Client: The target is a plasmid stabilization protein from the Parcubacteria group, possibly just one domain of it, and the binder is a nanobody.

Target sequence: MHRKLLFLHLSENDAREIAAYIADDNPTAAQRFRAAFGETTELLLRMPHIGSLRVSGKLALEDIRVVPVKDFERYFIFYRPIDEDIEIVRVLHGARDYASPF

Starting nanobody: QVQLVESGGGLVQAGGSLRLSCGASGTTLSDYLPGWYRQASGKQRELVASIFSGVLIYYADSVKGRFTISRDNAKNTVYLQMNSLKPEDTAVYYCKALDLAADPFPDYWGQGTQVTVSS

Predicted starting complex, target first:
């Protein structure tokens, strides 16, 4: 199995900024976020279609799926299975900014 | 229209158990992120447990090891098994389902069910 995680530039920045935001209030939680994020993306390699397929909005036509980050239910990974790879598109806090997540 | 109905609340002695159920109509919960929230009097509503696709499960630290969330897709129902109950678990428990497929993640709430744990 040669399935790989492909991080779009924005998603790398997203994950870094989230971890930094959490660390300002709770450095231990930031370490847990990094671990949980990695565990969740590893799950996507094993189960590429586990996420909910977007059926409305701008991204509905781009095969974007969404999963919550393990243990951090308010953070969501937006991703796309591409052949045998997983493309990580964005990582966003889903509860607060509905106006323009993309 | 999506409707969520909780049941199974009540009065129980400390150390006892209760099982909450959340039945859904108007949608299929398997496409959602369902969860249980609780709100004690005078406090903010807090997430207790959630379950996505049977494999991504969250528990608040205060209930880990005592509560178990599960779902039965055939019955379109989510459960919260609450064991070793403590007086501090007293709250109104709400079922919530978040639609991850729709923009901008609409959510739906049940009416709540009271859980009272006496010492």
């Amino acid at each position: 199995m040669h399935r790989k995680l492909l991080f779009l530039h924005l998603s790398e920045n997203d994950a870094r900024e989230i971890a930094a935001y959490i660390a300002d209030d709770n450095p231990t939680a930031a370490q847990r976020f990094r671990a949980a994020f990695g565990e969740t993306t590893e799950l996507l390699l094993r189960m590429p279609h586990i996420g909910s397929l977007r059926v409305s909005g701008k991204l509905a036509l781009e095969d974007i799926r969404v999963v919550p980050v393990k243990d951090f239910e308010r953070y969501f990974i937006f991703y796309r299975p591409i052949d045998e790879d997983i493309e990580i598109v964005r990582v966003l806090h889903g509860a607060r900014d509905y106006a323009s997540p993309f | 229209q999506v409707q969520l109905v909780e049941s199974g609340g009540g009065l129980v002695q400390a150390g006892g158990s209760l099982r909450l159920s959340c039945g859904a109509s108007g949608t299929t919960l398997s496409d959602y992120l369902p969860g249980w929230y609780r709100q004690a009097s005078g406090k903010q509503r807090e997430l207790v447990a959630s379950i996505f696709s049977g494999v991504l499960i969250y528990y608040a630290d205060s209930v880990k090891g005592r509560f178990t969330i599960s779902r039965d897709n055939a019955k379109n129902t989510v459960y919260l098994q609450m064991n070793s109950l403590k007086p501090e678990d007293t709250a109104v428990y709400y079922c919530k389902a978040l639609d991850l497929a729709a923009d901008p993640f609409p959510d739906y709430w049940g009416q709540g069910t009271q859980v009272t744990v006496s010492s």

What is the site like?

Consultant: Numbering runs sequentially along each chain, without an antibody scheme. The target offers hydrophobic strand residues, including Val66, Pro68, Phe76 and Phe78, flanked by a loop carrying Arg54 and another carrying Asp71 and Glu73. Every effect comes from comparing computed models of the complex, so neither structures nor outcomes are measured.

Client: Estimate how Thr28→Ile with Phe105→Leu affects binding. The starting nanobody is our running best.

Consultant: It likely impairs binding severely, and no reliable pose emerges. Thr28 in CDR1 has no steady contact, whereas Phe105 in CDR3 rests against target Arg54, Phe76, Phe78 and Gly94. Leucine may fill that space less well, though either substitution could be responsible.

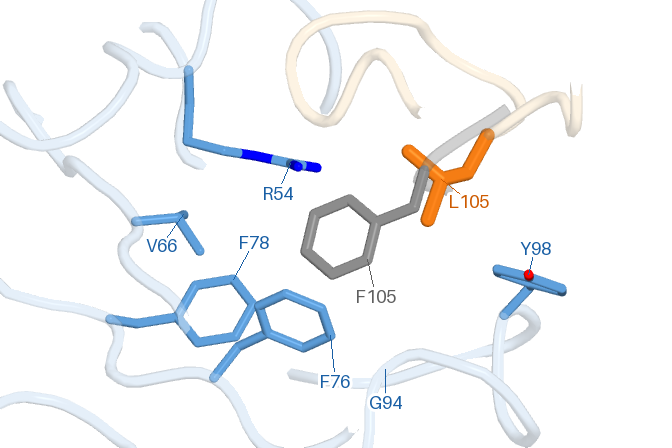
Phe105→Leu overlaid on the earlier pose near target Arg54, Phe76 and Phe78, with the old side chain gray, the new orange and the target's residues blue. Dashes in these pictures mark polar contacts in a single prediction; the description keeps to bonds found in a majority of the models.

Client: What would you expect from Tyr58→Lys with Ala102→Val?

Consultant: Expect much weaker binding, with no dependable pose. Tyr58 in CDR2 lies against target Asp71, and the backbone of Ala102 in CDR3 hydrogen-bonds to target Arg54. Lysine should suit an acidic neighbor, so branched valine crowding that backbone bond is a possible cause.

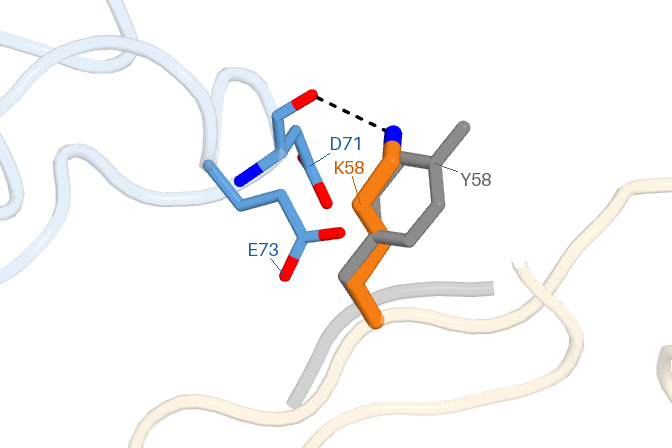
Tyr58→Lys beside target Asp71 and Glu73.

Client: Is Asp31→Gly with Phe105→Leu an improvement or a regression?

Consultant: A large predicted regression, and the placement is uncertain. Asp31 in CDR1 only grazes target Ser52, so the more obvious loss is the ring of Phe105, but the two effects cannot be separated.

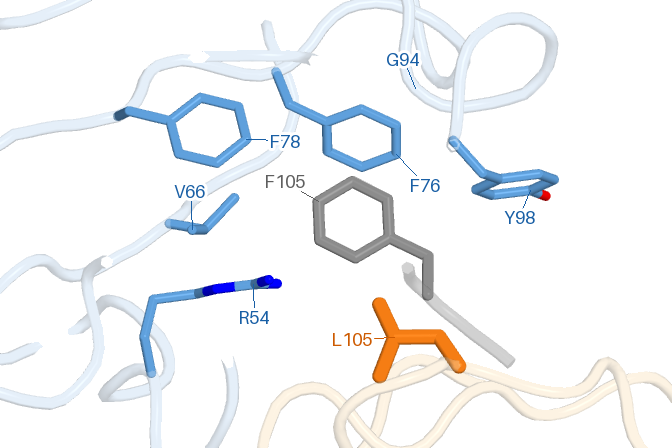
Phe105→Leu overlaid on the earlier pose near target Arg54, Phe76 and Phe78.

Client: Could Asp31→Gly with Asp103→Glu give a tighter hold?

Consultant: No, the predicted hold is far looser, without a settled pose. Asp103 in CDR3 forms a salt bridge with target Arg54 and a backbone hydrogen bond to target Ser56. Glutamate keeps the charge but reaches one carbon farther, which may spoil the geometry.

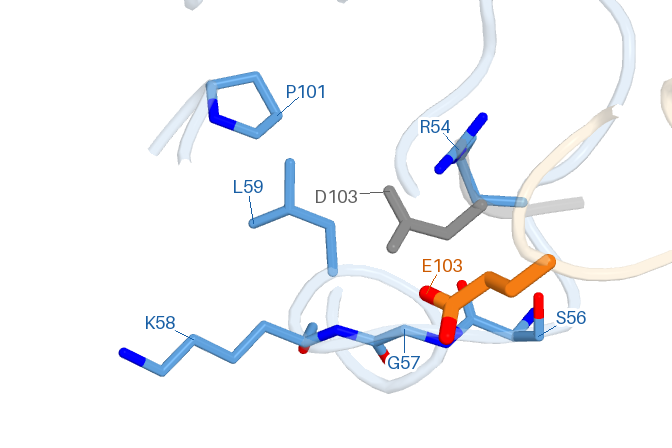
Asp103→Glu overlaid on the earlier pose near target Arg54 and Ser56.

Client: How about an estimate for Ala102→Val with Asp103→Glu?

Consultant: This likely impairs binding badly, leaving no credible pose. Both original residues engage target Arg54, one by its backbone and one by its charge. Enlarging them together may distort this stretch of CDR3.

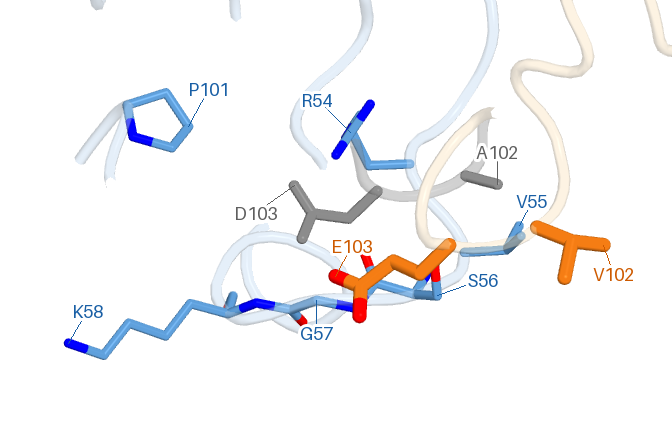
Ala102→Val and Asp103→Glu overlaid on the earlier pose near target Arg54, Val55 and Ser56.

Client: What should I expect from Asp103→Glu with Phe105→Leu?

Consultant: Probably much weaker binding, and the model cannot place the variant reliably. Target Arg54 normally has both the aspartate and the phenyl ring against it, so this pair may disturb its polar and packing partners at once.

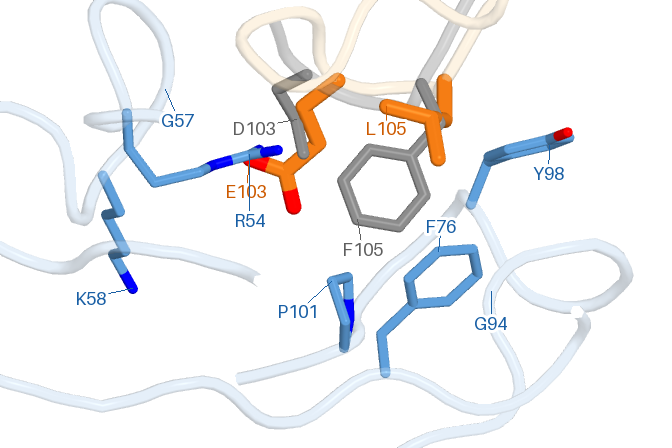
Asp103→Glu and Phe105→Leu overlaid on the earlier pose near target Arg54, Phe76 and Tyr98.

Client: How does Leu56→Arg with Pro104→Gly compare with the running best?

Consultant: It is a steep predicted regression, with an unresolved pose. Leu56 in CDR2 nestles against target Leu43, Pro68 and Lys70, while Pro104 in CDR3 touches target Tyr98. Arginine would bring positive charge to a greasy patch beside a lysine, and glycine loosens the loop; either might hurt.

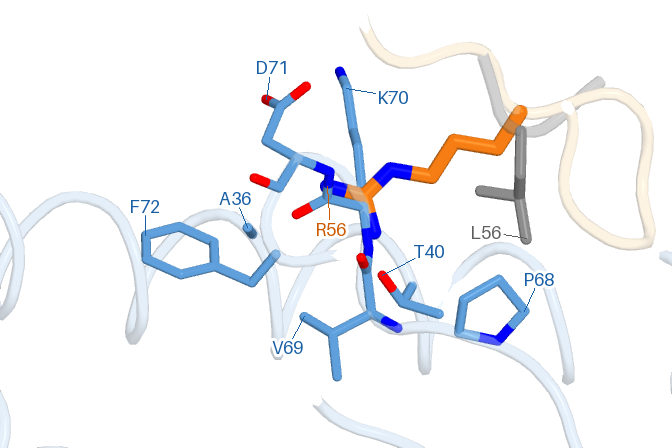
Leu56→Arg overlaid on the earlier pose near target Pro68, Lys70 and Asp71.

Client: Could Leu56→Phe with Pro104→Val tighten the hold?

Consultant: No, a looser hold is predicted, though the drop is less severe. The pose remains doubtful. Both replacements are hydrophobic, so the patch around target Leu43 and Pro68 may need leucine's shape, or valine may suit the CDR3 turn poorly.

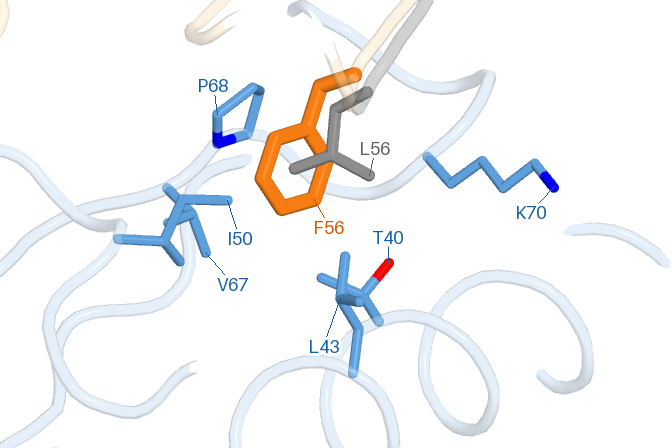
Leu56→Phe near target Leu43, Pro68 and Lys70.

Client: Estimate the effect of Asp31→Gly with Tyr58→Lys.

Consultant: It likely improves binding and becomes the running best. Where Tyr58 simply leaned on target Asp71, Lys58 keeps that contact, hydrogen-bonds to its backbone and forms a salt bridge with target Glu73. Gly31 gains a backbone hydrogen bond to target Ser52, and binder Leu100 now reaches target Val66. Charge pairing and a closer CDR1 approach could both contribute. Each substitution appeared in earlier setbacks, which casts suspicion on its partners there.

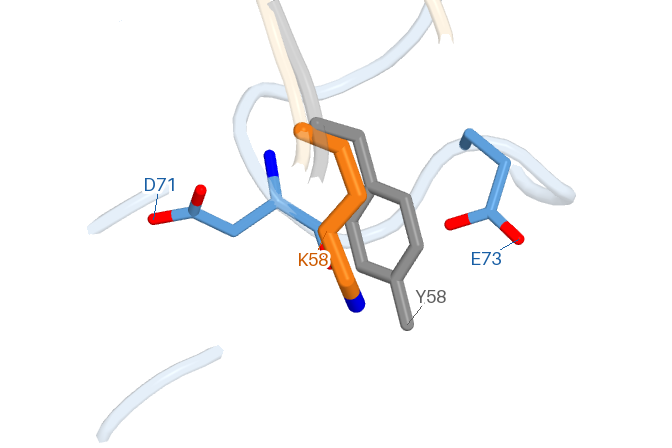
Tyr58→Lys beside target Asp71 and Glu73.

Client: With Gly31 and Lys58 carried forward, what would you expect from Asp99→Leu with Phe105→Leu?

Consultant: Expect far weaker binding and no trustworthy pose. Phe105 now lies against target Arg54, Val66, Phe76, Phe78 and Tyr98. Asp99 in CDR3 has no steady target contact but might help shape the loop, so the smaller side chain at 105 is only one suspect.

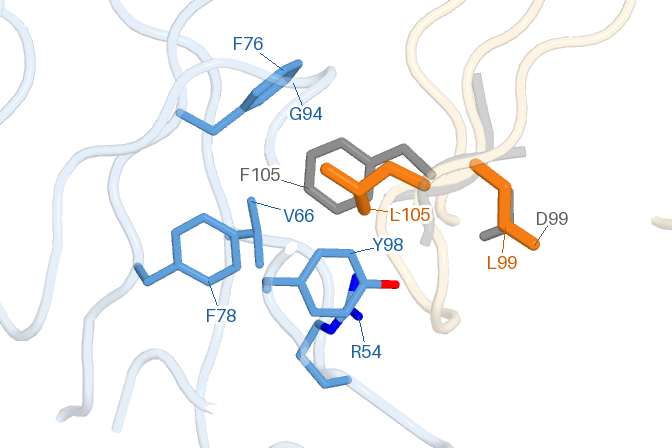
Asp99→Leu and Phe105→Leu near target Arg54, Phe76 and Phe78.

Client: Is Ser30→Gly with Phe105→Leu a step forward or back?

Consultant: Neither; it is predicted to perform on par, and the running best stays. Position 30 in CDR1 makes no steady contact either way. Leu105 keeps target Phe76 and Tyr98 while losing Arg54, Val66 and Phe78. The ring is therefore dispensable in this setting, and the earlier losses with leucine may depend on the accompanying residues.

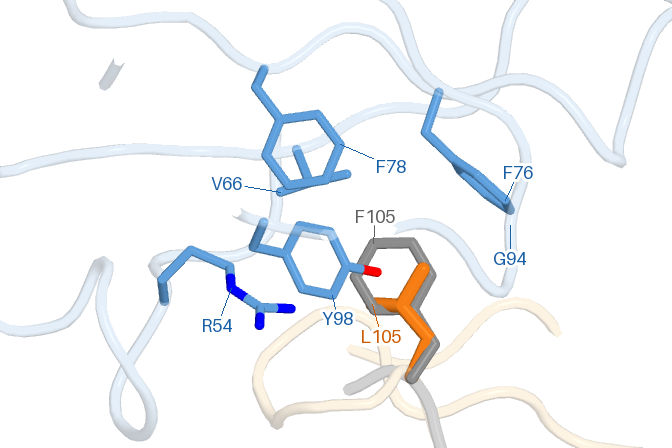
Phe105→Leu near target Phe76, Phe78 and Tyr98.

Client: Could Ile57→Phe with Asp103→Glu give a firmer grip?

Consultant: No, the modelled grip is much looser and the pose unreliable. Ile57 in CDR2 only brushes target Asp71, while Asp103 holds the salt bridge to target Arg54. Glutamate has now fared badly with several partners, suggesting that length matters along with charge.

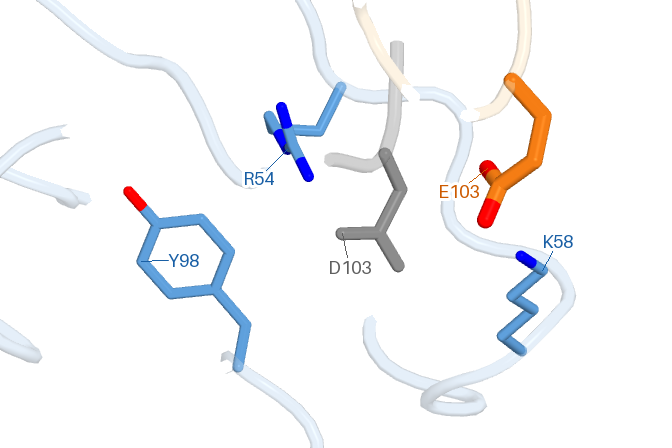
Asp103→Glu overlaid on the earlier pose near target Arg54, Lys58 and Tyr98.

Client: What is your estimate for Leu33→Pro with Asp103→Gly?

Consultant: It likely impairs binding heavily, with no convincing pose. Leu33 in CDR1 covers target Pro68 and Phe76. Proline would shorten that reach and constrain the backbone, while glycine removes the acid that pairs with target Arg54.

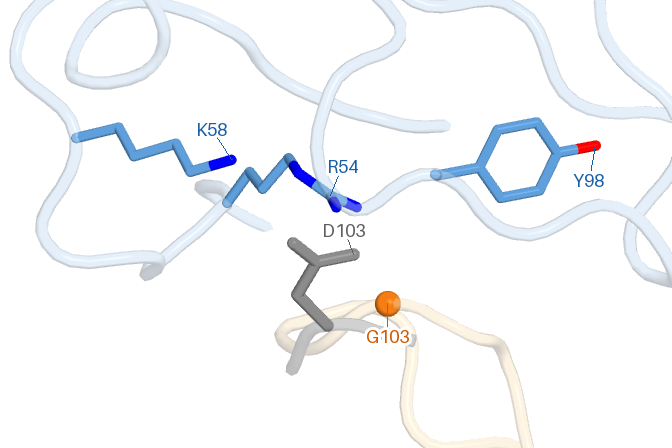
Asp103→Gly near target Arg54, Lys58 and Tyr98.

Client: What do you expect of Gly31→Leu with Ala101→Ser?

Consultant: Expect much weaker binding. Yet Leu31 keeps the backbone hydrogen bond to target Ser52, and Ser101 in CDR3 keeps alanine's backbone-to-backbone bond with target Val55. The contacts do not explain this drop.

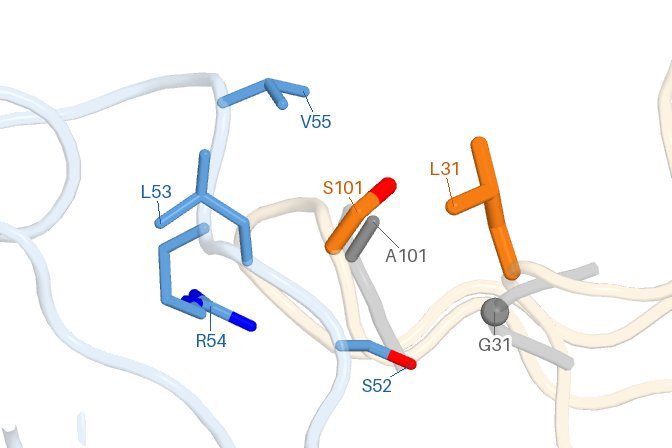
Gly31→Leu and Ala101→Ser along target Ser52, Leu53, Arg54 and Val55.

Client: Is Phe52→Leu with Asp103→Gln better or worse than the running best?

Consultant: Far worse in the predictions, with no clear placement. Phe52 in CDR2 spreads across target Ile50, Gly51, Val67 and Pro68, a surface leucine may cover less fully. Glutamine can hydrogen-bond but has no charge for a salt bridge with target Arg54.

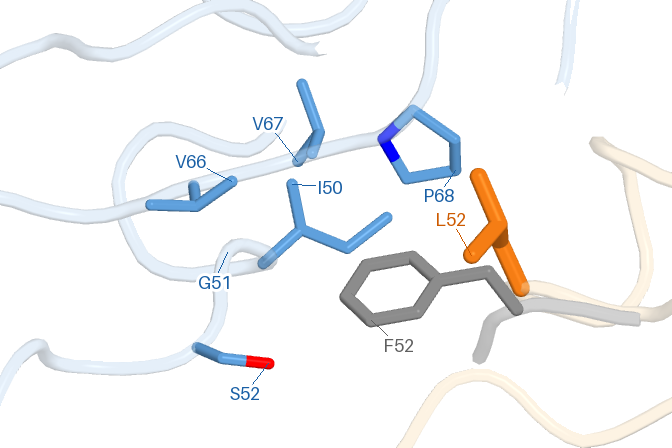
Phe52→Leu overlaid on the earlier pose near target Ile50, Gly51, Val67 and Pro68.

Client: Could Pro34→Leu with Pro104→Gly strengthen the hold?

Consultant: Yes, a tighter hold is predicted, making this the running best. Position 34 in CDR1 has no steady contact before or after. Pro104 has none either by this stage, and Gly104 only skims target Arg54, Tyr98 and Ala99. Such light contacts explain little; removing one or both prolines may let the loops settle better. The result also makes Arg56 the likelier problem in the earlier variant containing Gly104.

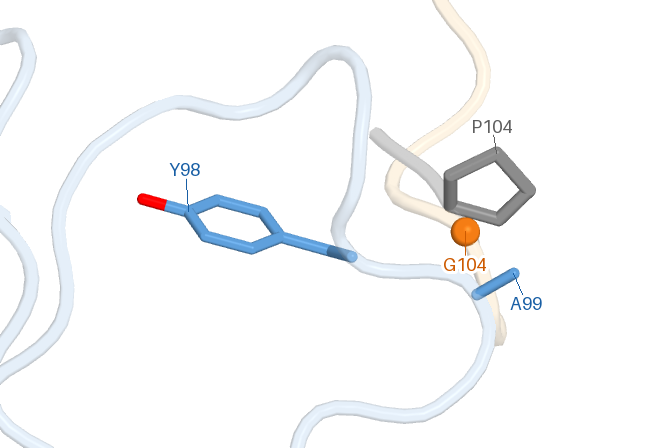
Pro104→Gly near target Tyr98 and Ala99.

Client: Keeping Leu34 and Gly104 too, estimate the effect of Ser50→Asp with Asp103→Gln.

Consultant: It likely impairs binding sharply, and the pose is undetermined. Binder Ser50 in CDR2 sits just within reach of target Glu73, so aspartate there could repel it. Glutamine again gives up the charge pairing with target Arg54.

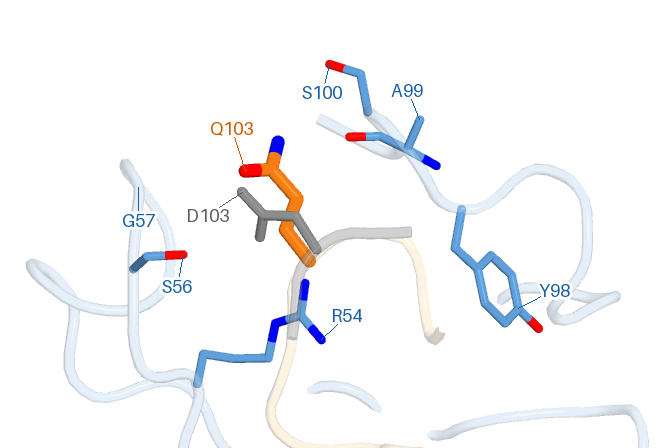
Asp103→Gln overlaid on the earlier pose near target Arg54, Ser56 and Tyr98.

Client: What would you expect from Leu100→Trp with Ala101→Gln?

Consultant: Probably far weaker binding, with no reliable pose. Leu100 in CDR3 fits against target Val66 and Phe76 and makes a backbone hydrogen bond to target Arg54, while Ala101 pairs with the backbone of target Val55. Bulkier side chains may push these backbones apart.

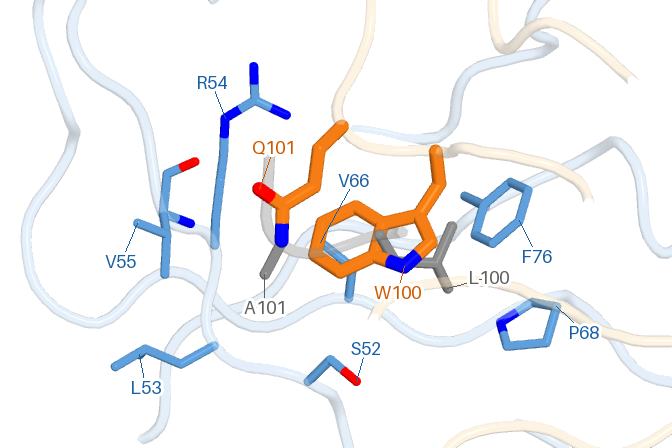
Leu100→Trp and Ala101→Gln near target Arg54, Val55, Val66 and Phe76.

Client: Which design comes out best overall?

Consultant: The one carrying Asp31→Gly, Pro34→Leu, Tyr58→Lys and Pro104→Gly. It is predicted to bind far better than the start, with moderate confidence in its modelled interface.

Final nanobody: QVQLVESGGGLVQAGGSLRLSCGASGTTLSGYLLGWYRQASGKQRELVASIFSGVLIKYADSVKGRFTISRDNAKNTVYLQMNSLKPEDTAVYYCKALDLAADGFPDYWGQGTQVTVSS

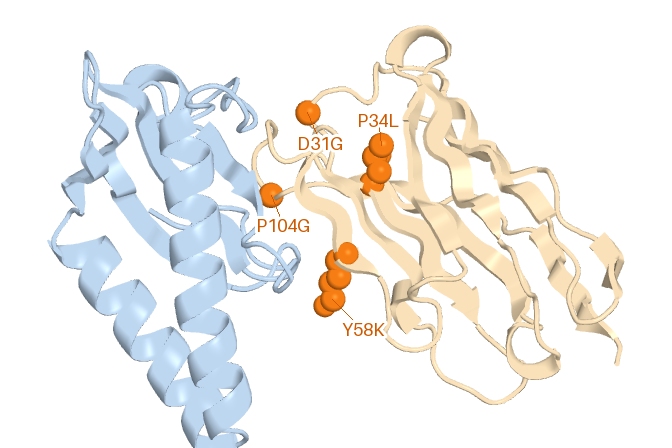
The whole final complex, with the target pale blue, the binder pale orange and side chains that differ from the start as orange spheres.

Client: So what does this target want from a binder?

Consultant: The predictions favor hydrophobic cover with polar anchors on either side. Binder Leu33, Leu98, Leu100 and Phe105 gather on target Phe76, with leucine tolerated at 105 in one setting. Binder Phe52, Val55 and Leu56 cover the patch around target Leu43, Ile50 and Pro68.

On one side, they favor a short acid, Asp103, facing target Arg54, with binder residues 100 to 102 making backbone bonds to target Arg54 and Val55. On the other, they favor Lys58 facing target Asp71 and Glu73. Glycine at binder 31 and 104 and leucine at 34 complete the preferred set.

They disfavor lengthening or neutralizing Asp103, enlarging binder residues 100 to 102, putting charge or a ring at binder 56, and placing an acid near target Glu73. Because every variant changes two residues, these single-position preferences remain inferences.